The target is a CheW-like domain-containing protein from Sulfoacidibacillus.

Target sequence: MKVVIYRVGQNQYATPVESIQSIERMLPIRPVPGAAAHVLGVANLRGSVIAVSDLRKVLNVEEQAFTPESRLLISNGNGYVVDEALDIADCADDAWEHVGEQKVWQRGDQLIVWEDLQA

Starting nanobody, numbered sequentially along its chain: QVQLVESGGGLVQPGGSLRLSCAASGFAIEYYYMTWVRQAPGKGPEWIATIDVDGDAEYADSTKGRFTISRDNAKNTLYLQMTSLKPEDTALYYCARSLGYGEELGRFVYRGPGTQVTVSS

Backbone model:
Amino acid sequence: MKVVIYRVGQNQYATPVESIQSIERMLPIRPVPGAAAHVLGVANLRGSVIAVSDLRKVLNVEEQAFTPESRLLISNGNGYVVDEALDIADCADDAWEHVGEQKVWQRGDQLIVWEDLQA
Amino acid sequence: QVQLVESGGGLVQPGGSLRLSCAASGFAIEYYYMTWVRQAPGKGPEWIATIDVDGDAEYADSTKGRFTISRDNAKNTLYLQMTSLKPEDTALYYCARSLGYGEELGRFVYRGPGTQVTVSS
Repeated sequence: MKVVIYRVGQNQYATPVESIQSIERMLPIRPVPGAAAHVLGVANLRGSVIAVSDLRKVLNVEEQAFTPESRLLISNGNGYVVDEALDIADCADDAWEHVGEQKVWQRGDQLIVWEDLQA
Repeated sequence: QVQLVESGGGLVQPGGSLRLSCAASGFAIEYYYMTWVRQAPGKGPEWIATIDVDGDAEYADSTKGRFTISRDNAKNTLYLQMTSLKPEDTALYYCARSLGYGEELGRFVYRGPGTQVTVSS
């Protein structure tokens, strides 16, 4: 299958490409009072209001400042901030090994964690 | 099944023009970023132009002002109008469904087999 590979904190993750509508540059985010801790706010994506979540908080990874490499993964009408979008790659279905509760793929010297981007 | 089929390539003299077409099936192109990429012999792929879902386009510096990306959503067809062609434009040209603007080549999801453009006297 094809996957998008991205970085959140010090870790690399893979998500099926068909779950991702687009990868956008960072948009202006307007905070929403009372939103869940992982929700940064809302943004306007080509005329549609989307909720934007910080994937560092969703995945319990230490928060970092945004950089020019930061991107929004658009999935199911929501935006997810990642620290870098790295690649689109073909992954064999049998390349995934279970390590505890996670599925992982050893891609050369990189360890990539499966993430299906569910809120 | 997603399929992209390029056509319209050929032999053209320097300074000439060509229009490339990309017929898409298995998805509606109006909902996706669509991209043209070229690859010359012995070189890596080079991003040319991307059109977003609103019809706005970005171009590589090497082709800006000479090439125009467009689409016909009713025909489900992407186009690349090329003018002022140079020998260095000789390459295999691909269309692709992409996840965003194409300077980040790793964002291509699907591509076609390509159509050859040869610029020579």

All structures and binding outcomes here are predictions from modeled complexes, not measurements.

Q: What is the expected binding outcome of L99Q/F108N, in the binder's CDR3?

A: Probably greatly diminished binding. In the starting design, Leu99 forms a backbone-to-backbone hydrogen bond with target Ile23 and packs against target Ile23 and Ile88, while Phe108 just grazes Ile88. The variant cannot be placed reliably on the target. Polar amides may suit this greasy patch poorly, though neither mutation can be blamed alone. The starting design remains the running best.

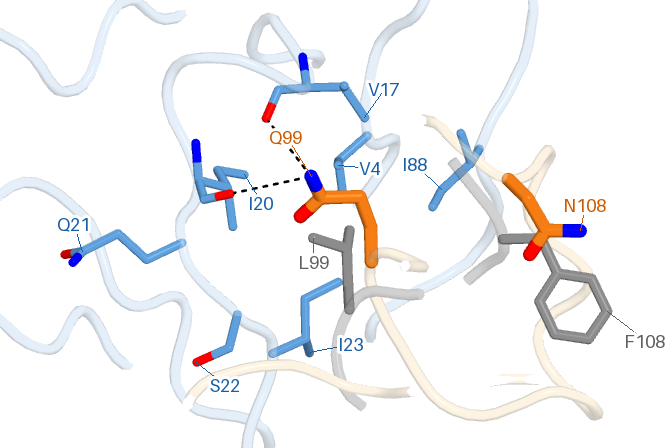
L99Q/F108N near target Ile23 and Ile88, with old side chains in gray, new ones in orange and target residues in blue. Here and below, any dashes link polar atoms that lie close in one sampled model; only those that persist from model to model count as bonds in the text.

Q: After the CDR2 mutation E58I, does predicted binding go down?

A: No, it stays about level. Binder Glu58 forms a salt bridge with target Arg25, whereas isoleucine finds no lasting partner. Binder Asp54 also loses its packing against target Arg46. The bridge seems dispensable, perhaps because water competes for both charges. The mutation is not kept.

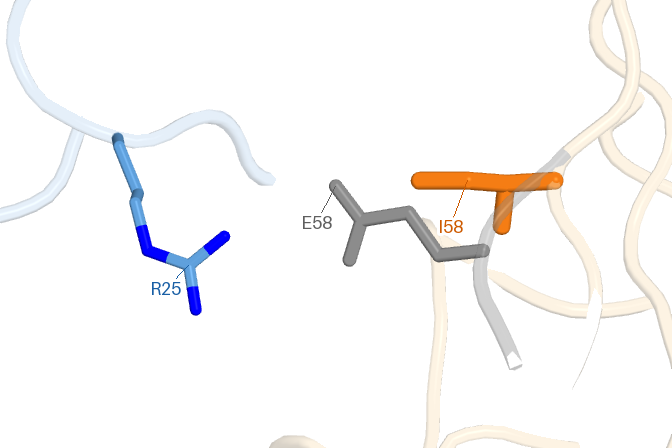
E58I beside target Arg25.

Q: Would the binder bind better or worse after Y33L/L99Q, in CDR1 and CDR3?

A: Far worse, by prediction. Binder Tyr33 rests against target Ser22 and Glu24 and hydrogen-bonds to Glu24 and Arg46. A leucine side chain cannot make those bonds, and glutamine again puts a polar group at position 99. No dependable complex emerges, so each mutation's share is unclear.

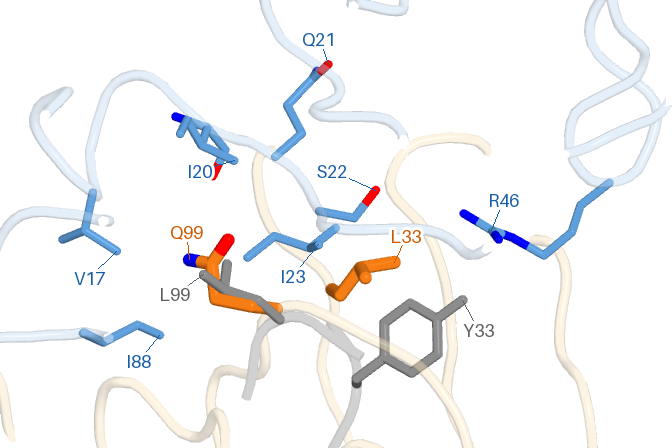
Y33L/L99Q with target residues including Ser22, Ile23, Arg46 and Ile88.

Q: Y33I/V109I, in CDR1 and CDR3, would impair recognition of the target. True?

A: True, recognition is predicted to suffer. Binder Val109 lies against Val17 in a target helix, and isoleucine is a modest enlargement there. At position 33, isoleucine removes both ring and hydroxyl. That looks the likelier cause, but the mutations come together and the variant's placement is uncertain.

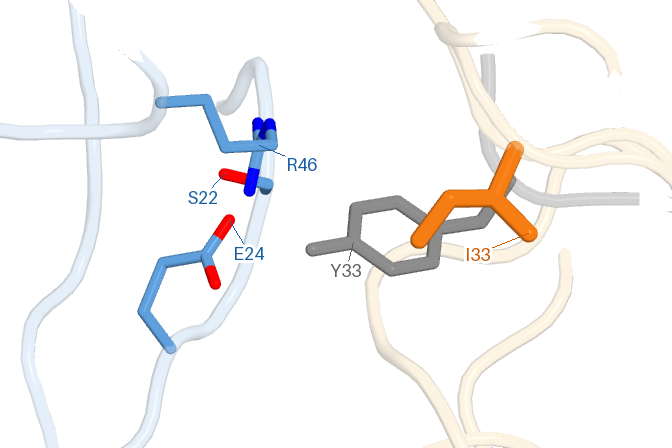
Y33I beside target Ser22, Glu24 and Arg46.

Q: What is the expected outcome of E104P/R107Y, both in CDR3?

A: Probably improved binding, and this variant becomes the running best. Binder Arg107 only brushes target Ile88, but Tyr107 packs against target Ile23 and Ala85 and hydrogen-bonds to Arg71. Tyrosine plausibly suits this strand surface by offering a ring to its nonpolar residues and a hydroxyl to their charged neighbor.

Position 104 makes no steady contact either way, although proline could help by stiffening the loop. The gain comes even though binder Tyr33 stops packing against target Ser22, and binder Arg97 and Tyr110 lose their salt bridge and hydrogen bond to target Glu18.

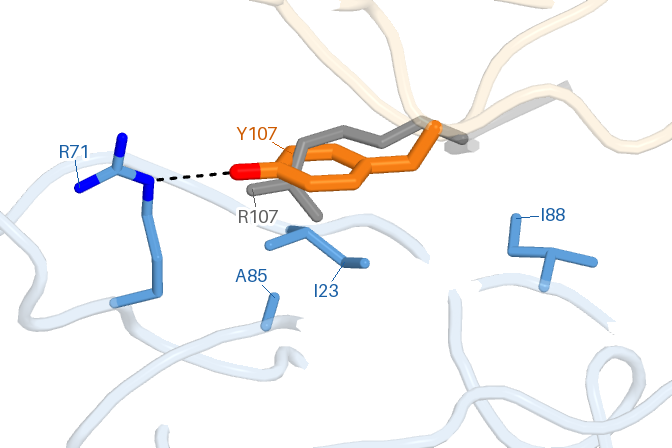
R107Y among target Ile23, Arg71, Ala85 and Ile88.

Q: After adding A57T/F108I, in CDR2 and CDR3, does predicted binding drop?

A: No, it goes up instead. Binder position 57 has no stable partner before or after, and Ile108 skims target Ile88 as phenylalanine does. Binder Leu99 even loses its packing with Ile88, so the contacts do not explain the gain. The running best now carries A57T/E104P/R107Y/F108I.

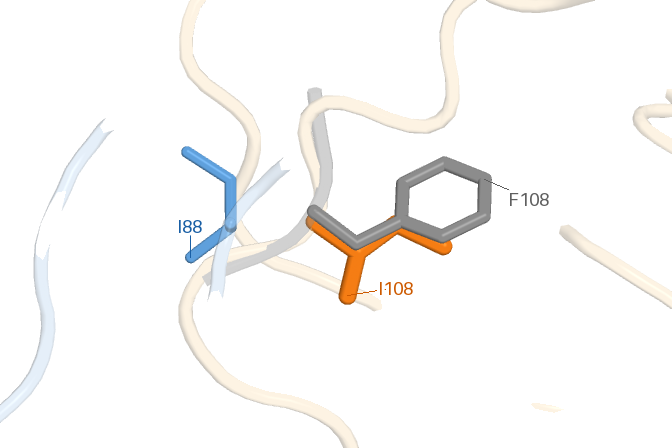
F108I beside target Ile88.

Q: Would binding be better or worse after E58Q/L105A, in CDR2 and CDR3?

A: Neither, it is predicted to be similar. Neutral Gln58 gives up the salt bridge to target Arg25, while the backbone of binder Tyr101 gains a hydrogen bond to that arginine. Neither leucine nor alanine at 105 engages the target steadily. The bridge again looks optional, and the running best stands.

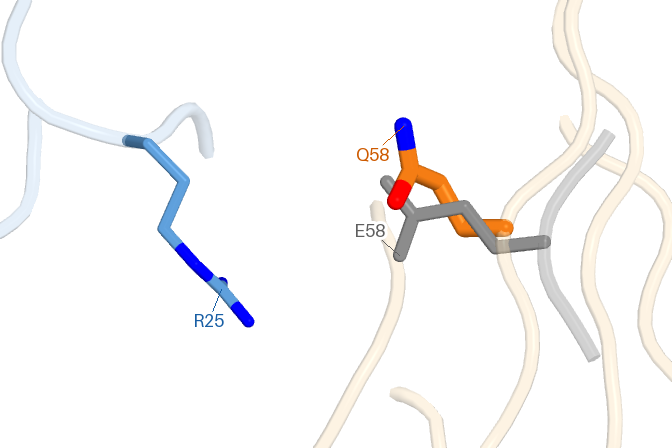
E58Q beside target Arg25.

Q: L105W, in CDR3, would impair recognition. True?

A: Not true; predicted recognition stays steady. Where leucine has no regular contact, the larger tryptophan just reaches target Asp87, and binder Leu99 regains its packing against target Ile88. A position that accepts both alanine and tryptophan probably lies outside the core of the interface. The mutation is not carried forward.

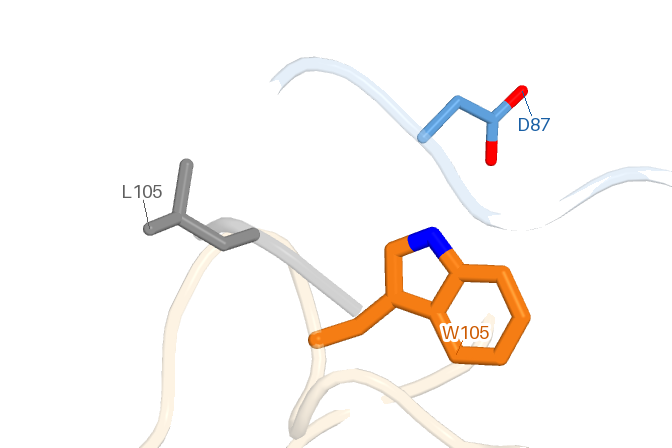
L105W near target Asp87, with the old binder laid onto the new pose.

Q: What binding outcome is expected from E30S/Y31K, in CDR1?

A: Probably unchanged binding. The pair removes a negative charge and an aromatic ring and adds a positive charge. Neither binder position holds a contact with the target before or after, which likely explains the indifference. The running best stays.

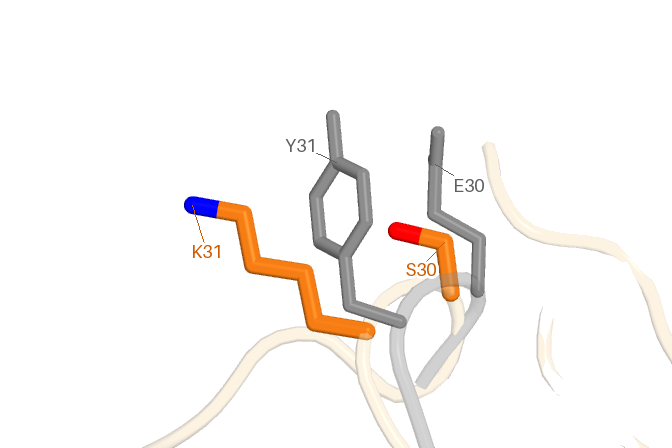
E30S/Y31K, with no target residue close enough to be drawn.

Q: Does predicted binding go down after L99V, in CDR3?

A: Yes, it goes down. In the running best, Leu99 packs against target Ser22 and Ile23. Valine keeps the backbone hydrogen bond and packing with Ile23 but loses Ser22. Binder Tyr33 and Tyr101 also stop packing against target Glu24 and Arg25, respectively.

A new salt bridge from binder Asp54 to target Arg46 and packing of binder Val109 against target Lys2 do not compensate. Being nonpolar is apparently not enough at 99, where leucine's length and shape seem to matter too.

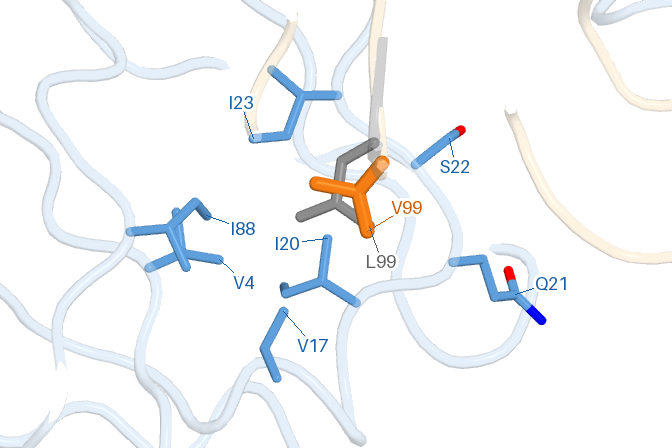
L99V with target residues including Ile20, Ser22, Ile23 and Ile88.

Q: Would the binder do better or worse with E58Q/Y101D, in CDR2 and CDR3?

A: Worse, according to the prediction. Target Arg25 loses its salt bridge with binder Glu58 and its packing with Tyr101, and pairs with Asp101 instead. Since E58Q is tolerated alongside L105A, suspicion falls on Y101D. A ring lying along this arginine may be worth more than an opposite charge beside it.

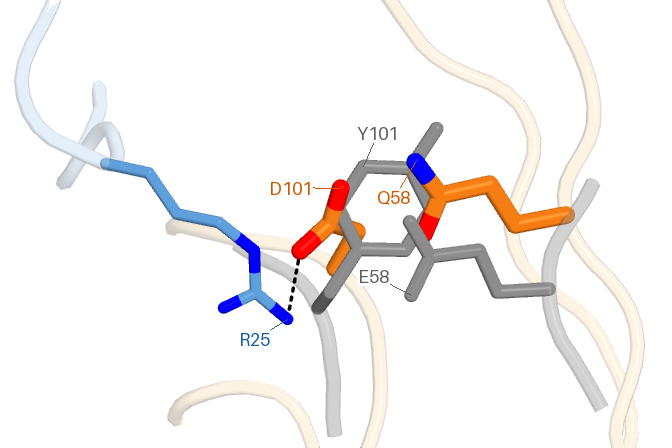
E58Q/Y101D around target Arg25.

Q: V53D/E58Q, both in CDR2, would impair recognition. True?

A: True, modeled recognition is impaired. Binder Val53 packs against target Arg46; in the variant, Asp53 and Asp54 both form salt bridges with it. Binder Arg97 also pairs with target Glu18, and Leu99 reaches target Ile20. However, target Arg25 loses its contacts with binder positions 58 and 101, and Tyr33 no longer packs against target Glu24. Charged groups must shed water to pair, so the new bridges may not repay the lost packing.

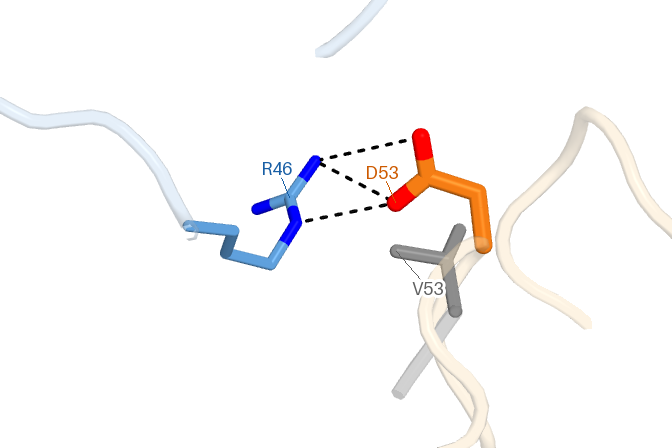
V53D beside target Arg46.

Q: What is the expected outcome of G100Y/Y107L, both in CDR3?

A: Probably much weaker binding. Binder Gly100 hardly meets target Ile23, whereas Tyr100 packs against it and hydrogen-bonds to target Arg71. Position 107, now leucine, moves from target Ile23 and Ala85 to Asp87 and Ile88.

In CDR2, Val53 and Asp54 lose their packing with target Arg46, and Glu58 its bridge to target Arg25. New salt bridges from binder Asp52 and Arg97 to target Arg46 and Glu18 bring no rescue, nor does Leu99 regaining target Ile88. Tyrosine at 100 seems no substitute for tyrosine at 107, and replacing glycine may also strain the loop.

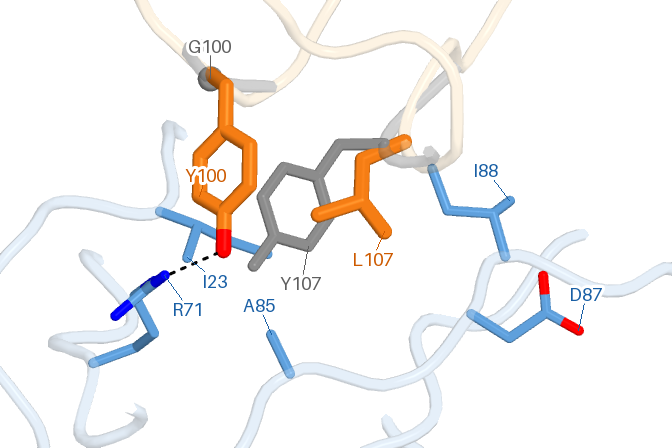
G100Y/Y107L among target Ile23, Arg71, Ala85, Asp87 and Ile88.

Q: After L99N/L105E, in CDR3, does predicted binding fall?

A: Yes, steeply. Leu99 normally sits against target Ser22 and Ile23, while Leu105 has no steady partner; the variant settles into no trustworthy arrangement. Given the tolerance seen at 105, the short, polar Asn99 is the likelier cause, although a cost from the new charge cannot be excluded.

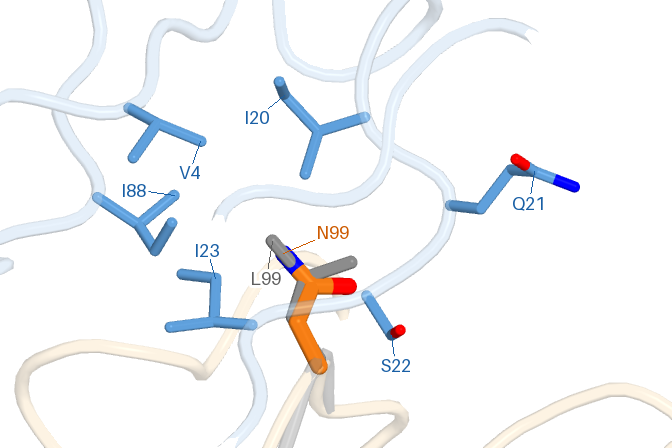
L99N near target Ile20, Ser22, Ile23 and Ile88, with the variant laid onto the earlier design's pose.

Q: Would binding be better or worse after Y33D/Y101D, in CDR1 and CDR3?

A: Much worse, as computed. The mutations remove Tyr33, which hydrogen-bonds to target Glu24 and Arg46, and Tyr101, which leans on target Arg25. The new contacts cannot be read with confidence. Aspartates might seem natural partners for arginines, but they lack tyrosine's reach and broad face, and Asp33 could repel target Glu24.

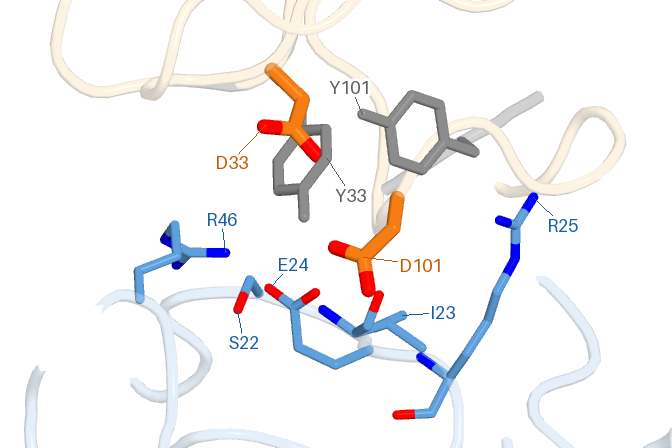
Y33D/Y101D near target Glu24, Arg25 and Arg46, with the variant laid onto the earlier design's pose.

Q: L99Q on its own would impair recognition. True?

A: True, and the predicted loss is large. Gln99 keeps the backbone bond and packing with target Ile23, loses the packing with Ser22, and adds hydrogen bonds to the backbones of target Val17 and Ile20. Binder Asp54 gains a salt bridge to target Arg46. Burying an amide among nonpolar residues probably costs more than these bonds return. This mutation could by itself account for the earlier losses in variants containing it.

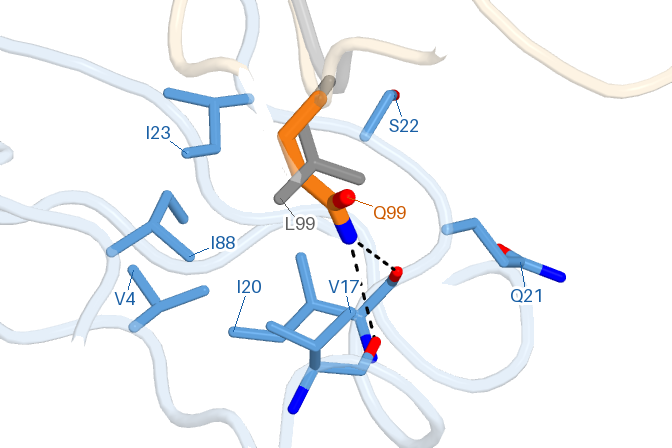
L99Q with target residues including Val17, Ile20, Ser22 and Ile23.

Q: What is the expected binding outcome of Y33F/L99Y, in CDR1 and CDR3?

A: Probably sharply diminished binding. Phenylalanine keeps the ring at 33 but has no hydroxyl to offer target Glu24 and Arg46. Tyrosine at 99 may be too bulky for leucine's place beside target Ser22 and Ile23. The modeled complex is too uncertain to show which matters more.

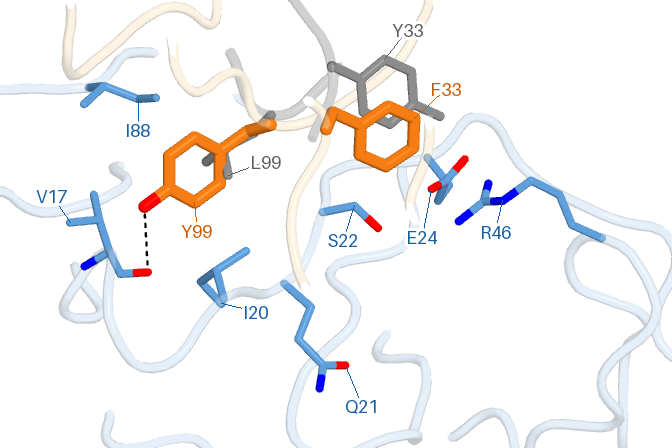
Y33F/L99Y with target residues including Ile20, Ser22, Glu24 and Arg46.

Q: Does predicted binding decline after L99Q/Y107V, both in CDR3?

A: Yes, by a wide margin. Binder Leu99 and Tyr107 both press against target Ile23, and with both replaced no convincing binding position is found. L99Q is already very damaging alone, so this says little about valine at 107.

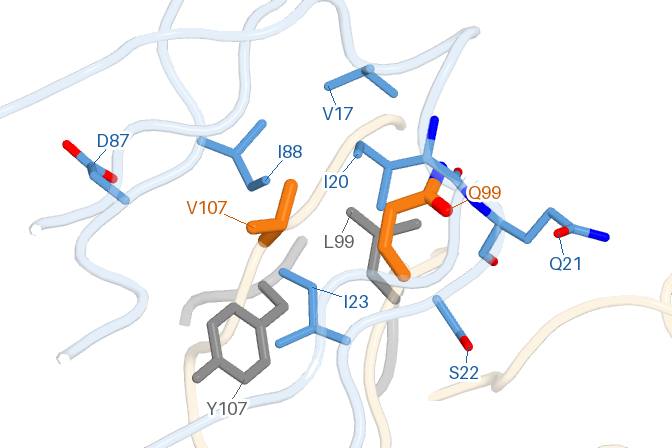
L99Q/Y107V near target Ser22, Ile23, Asp87 and Ile88, with the variant laid onto the earlier design's pose.

Q: Would the binder bind better or worse after I108V, in CDR3?

A: Better, by prediction, and the mutation is kept. Valine is one carbon smaller and, like isoleucine, makes only glancing contact with target Ile88. Binder Tyr101 and Val109 lose their packing against target Arg25 and Val17, respectively. The contacts do not account for the improvement, though a smaller side chain might let the loop settle more easily.

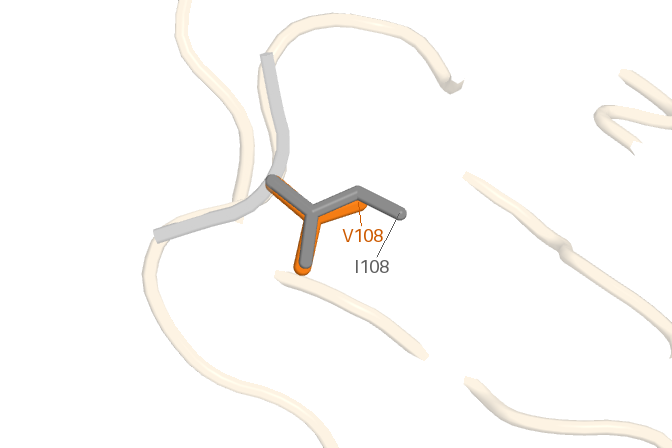
I108V, with no target residue close enough to be drawn.

The best design overall carries A57T/E104P/R107Y/F108V. It is predicted to bind far better than the starting nanobody, and its interface is modeled with confidence.

Final sequence: QVQLVESGGGLVQPGGSLRLSCAASGFAIEYYYMTWVRQAPGKGPEWIATIDVDGDTEYADSTKGRFTISRDNAKNTLYLQMTSLKPEDTALYYCARSLGYGEPLGYVVYRGPGTQVTVSS

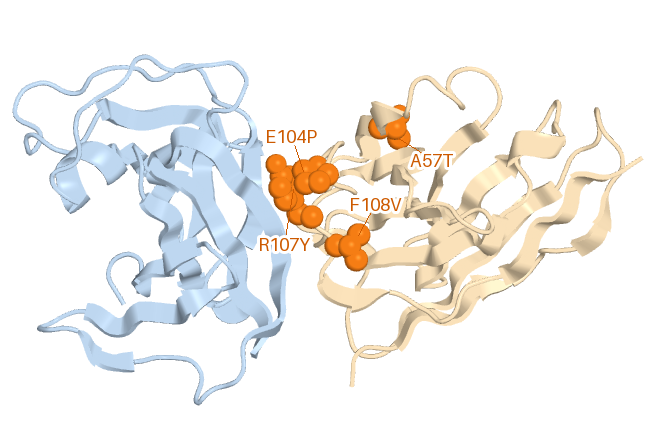
The whole final complex, with the target in pale blue, the binder in pale orange and the side chains of A57T/E104P/R107Y/F108V as orange spheres.

The predictions favor a binder that covers the target's strand surface around Ile23 with two CDR3 residues. Leu99 pairs its backbone with target Ile23 and packs against Ser22 and Ile23. Tyr107 lies across target Ile23, Ala85 and Ile88 and hydrogen-bonds to Arg71. Beside it, a small nonpolar valine is favored at 108. Pro104 and Thr57 arrive in improving pairs, but their separate contributions, like that of Tyr107, are unknown.

On the polar side of the site, the predictions favor keeping binder Tyr33, which packs against target Ser22 and Glu24 and hydrogen-bonds to Glu24 and Arg46, although it is never mutated alone. Binder Val53 and Asp54 complete the packing against Arg46. Binder positions 30, 31, 58 and 105 appear to leave room for change.

The main thing to avoid is a polar or shorter residue at binder position 99, and probably a bulkier one. Variants that put aspartate at 33, 53 or 101, or move the tyrosine from 107 to 100, are also disfavored. Against this target, well-fitted nonpolar and aromatic side chains are predicted to serve better than extra salt bridges.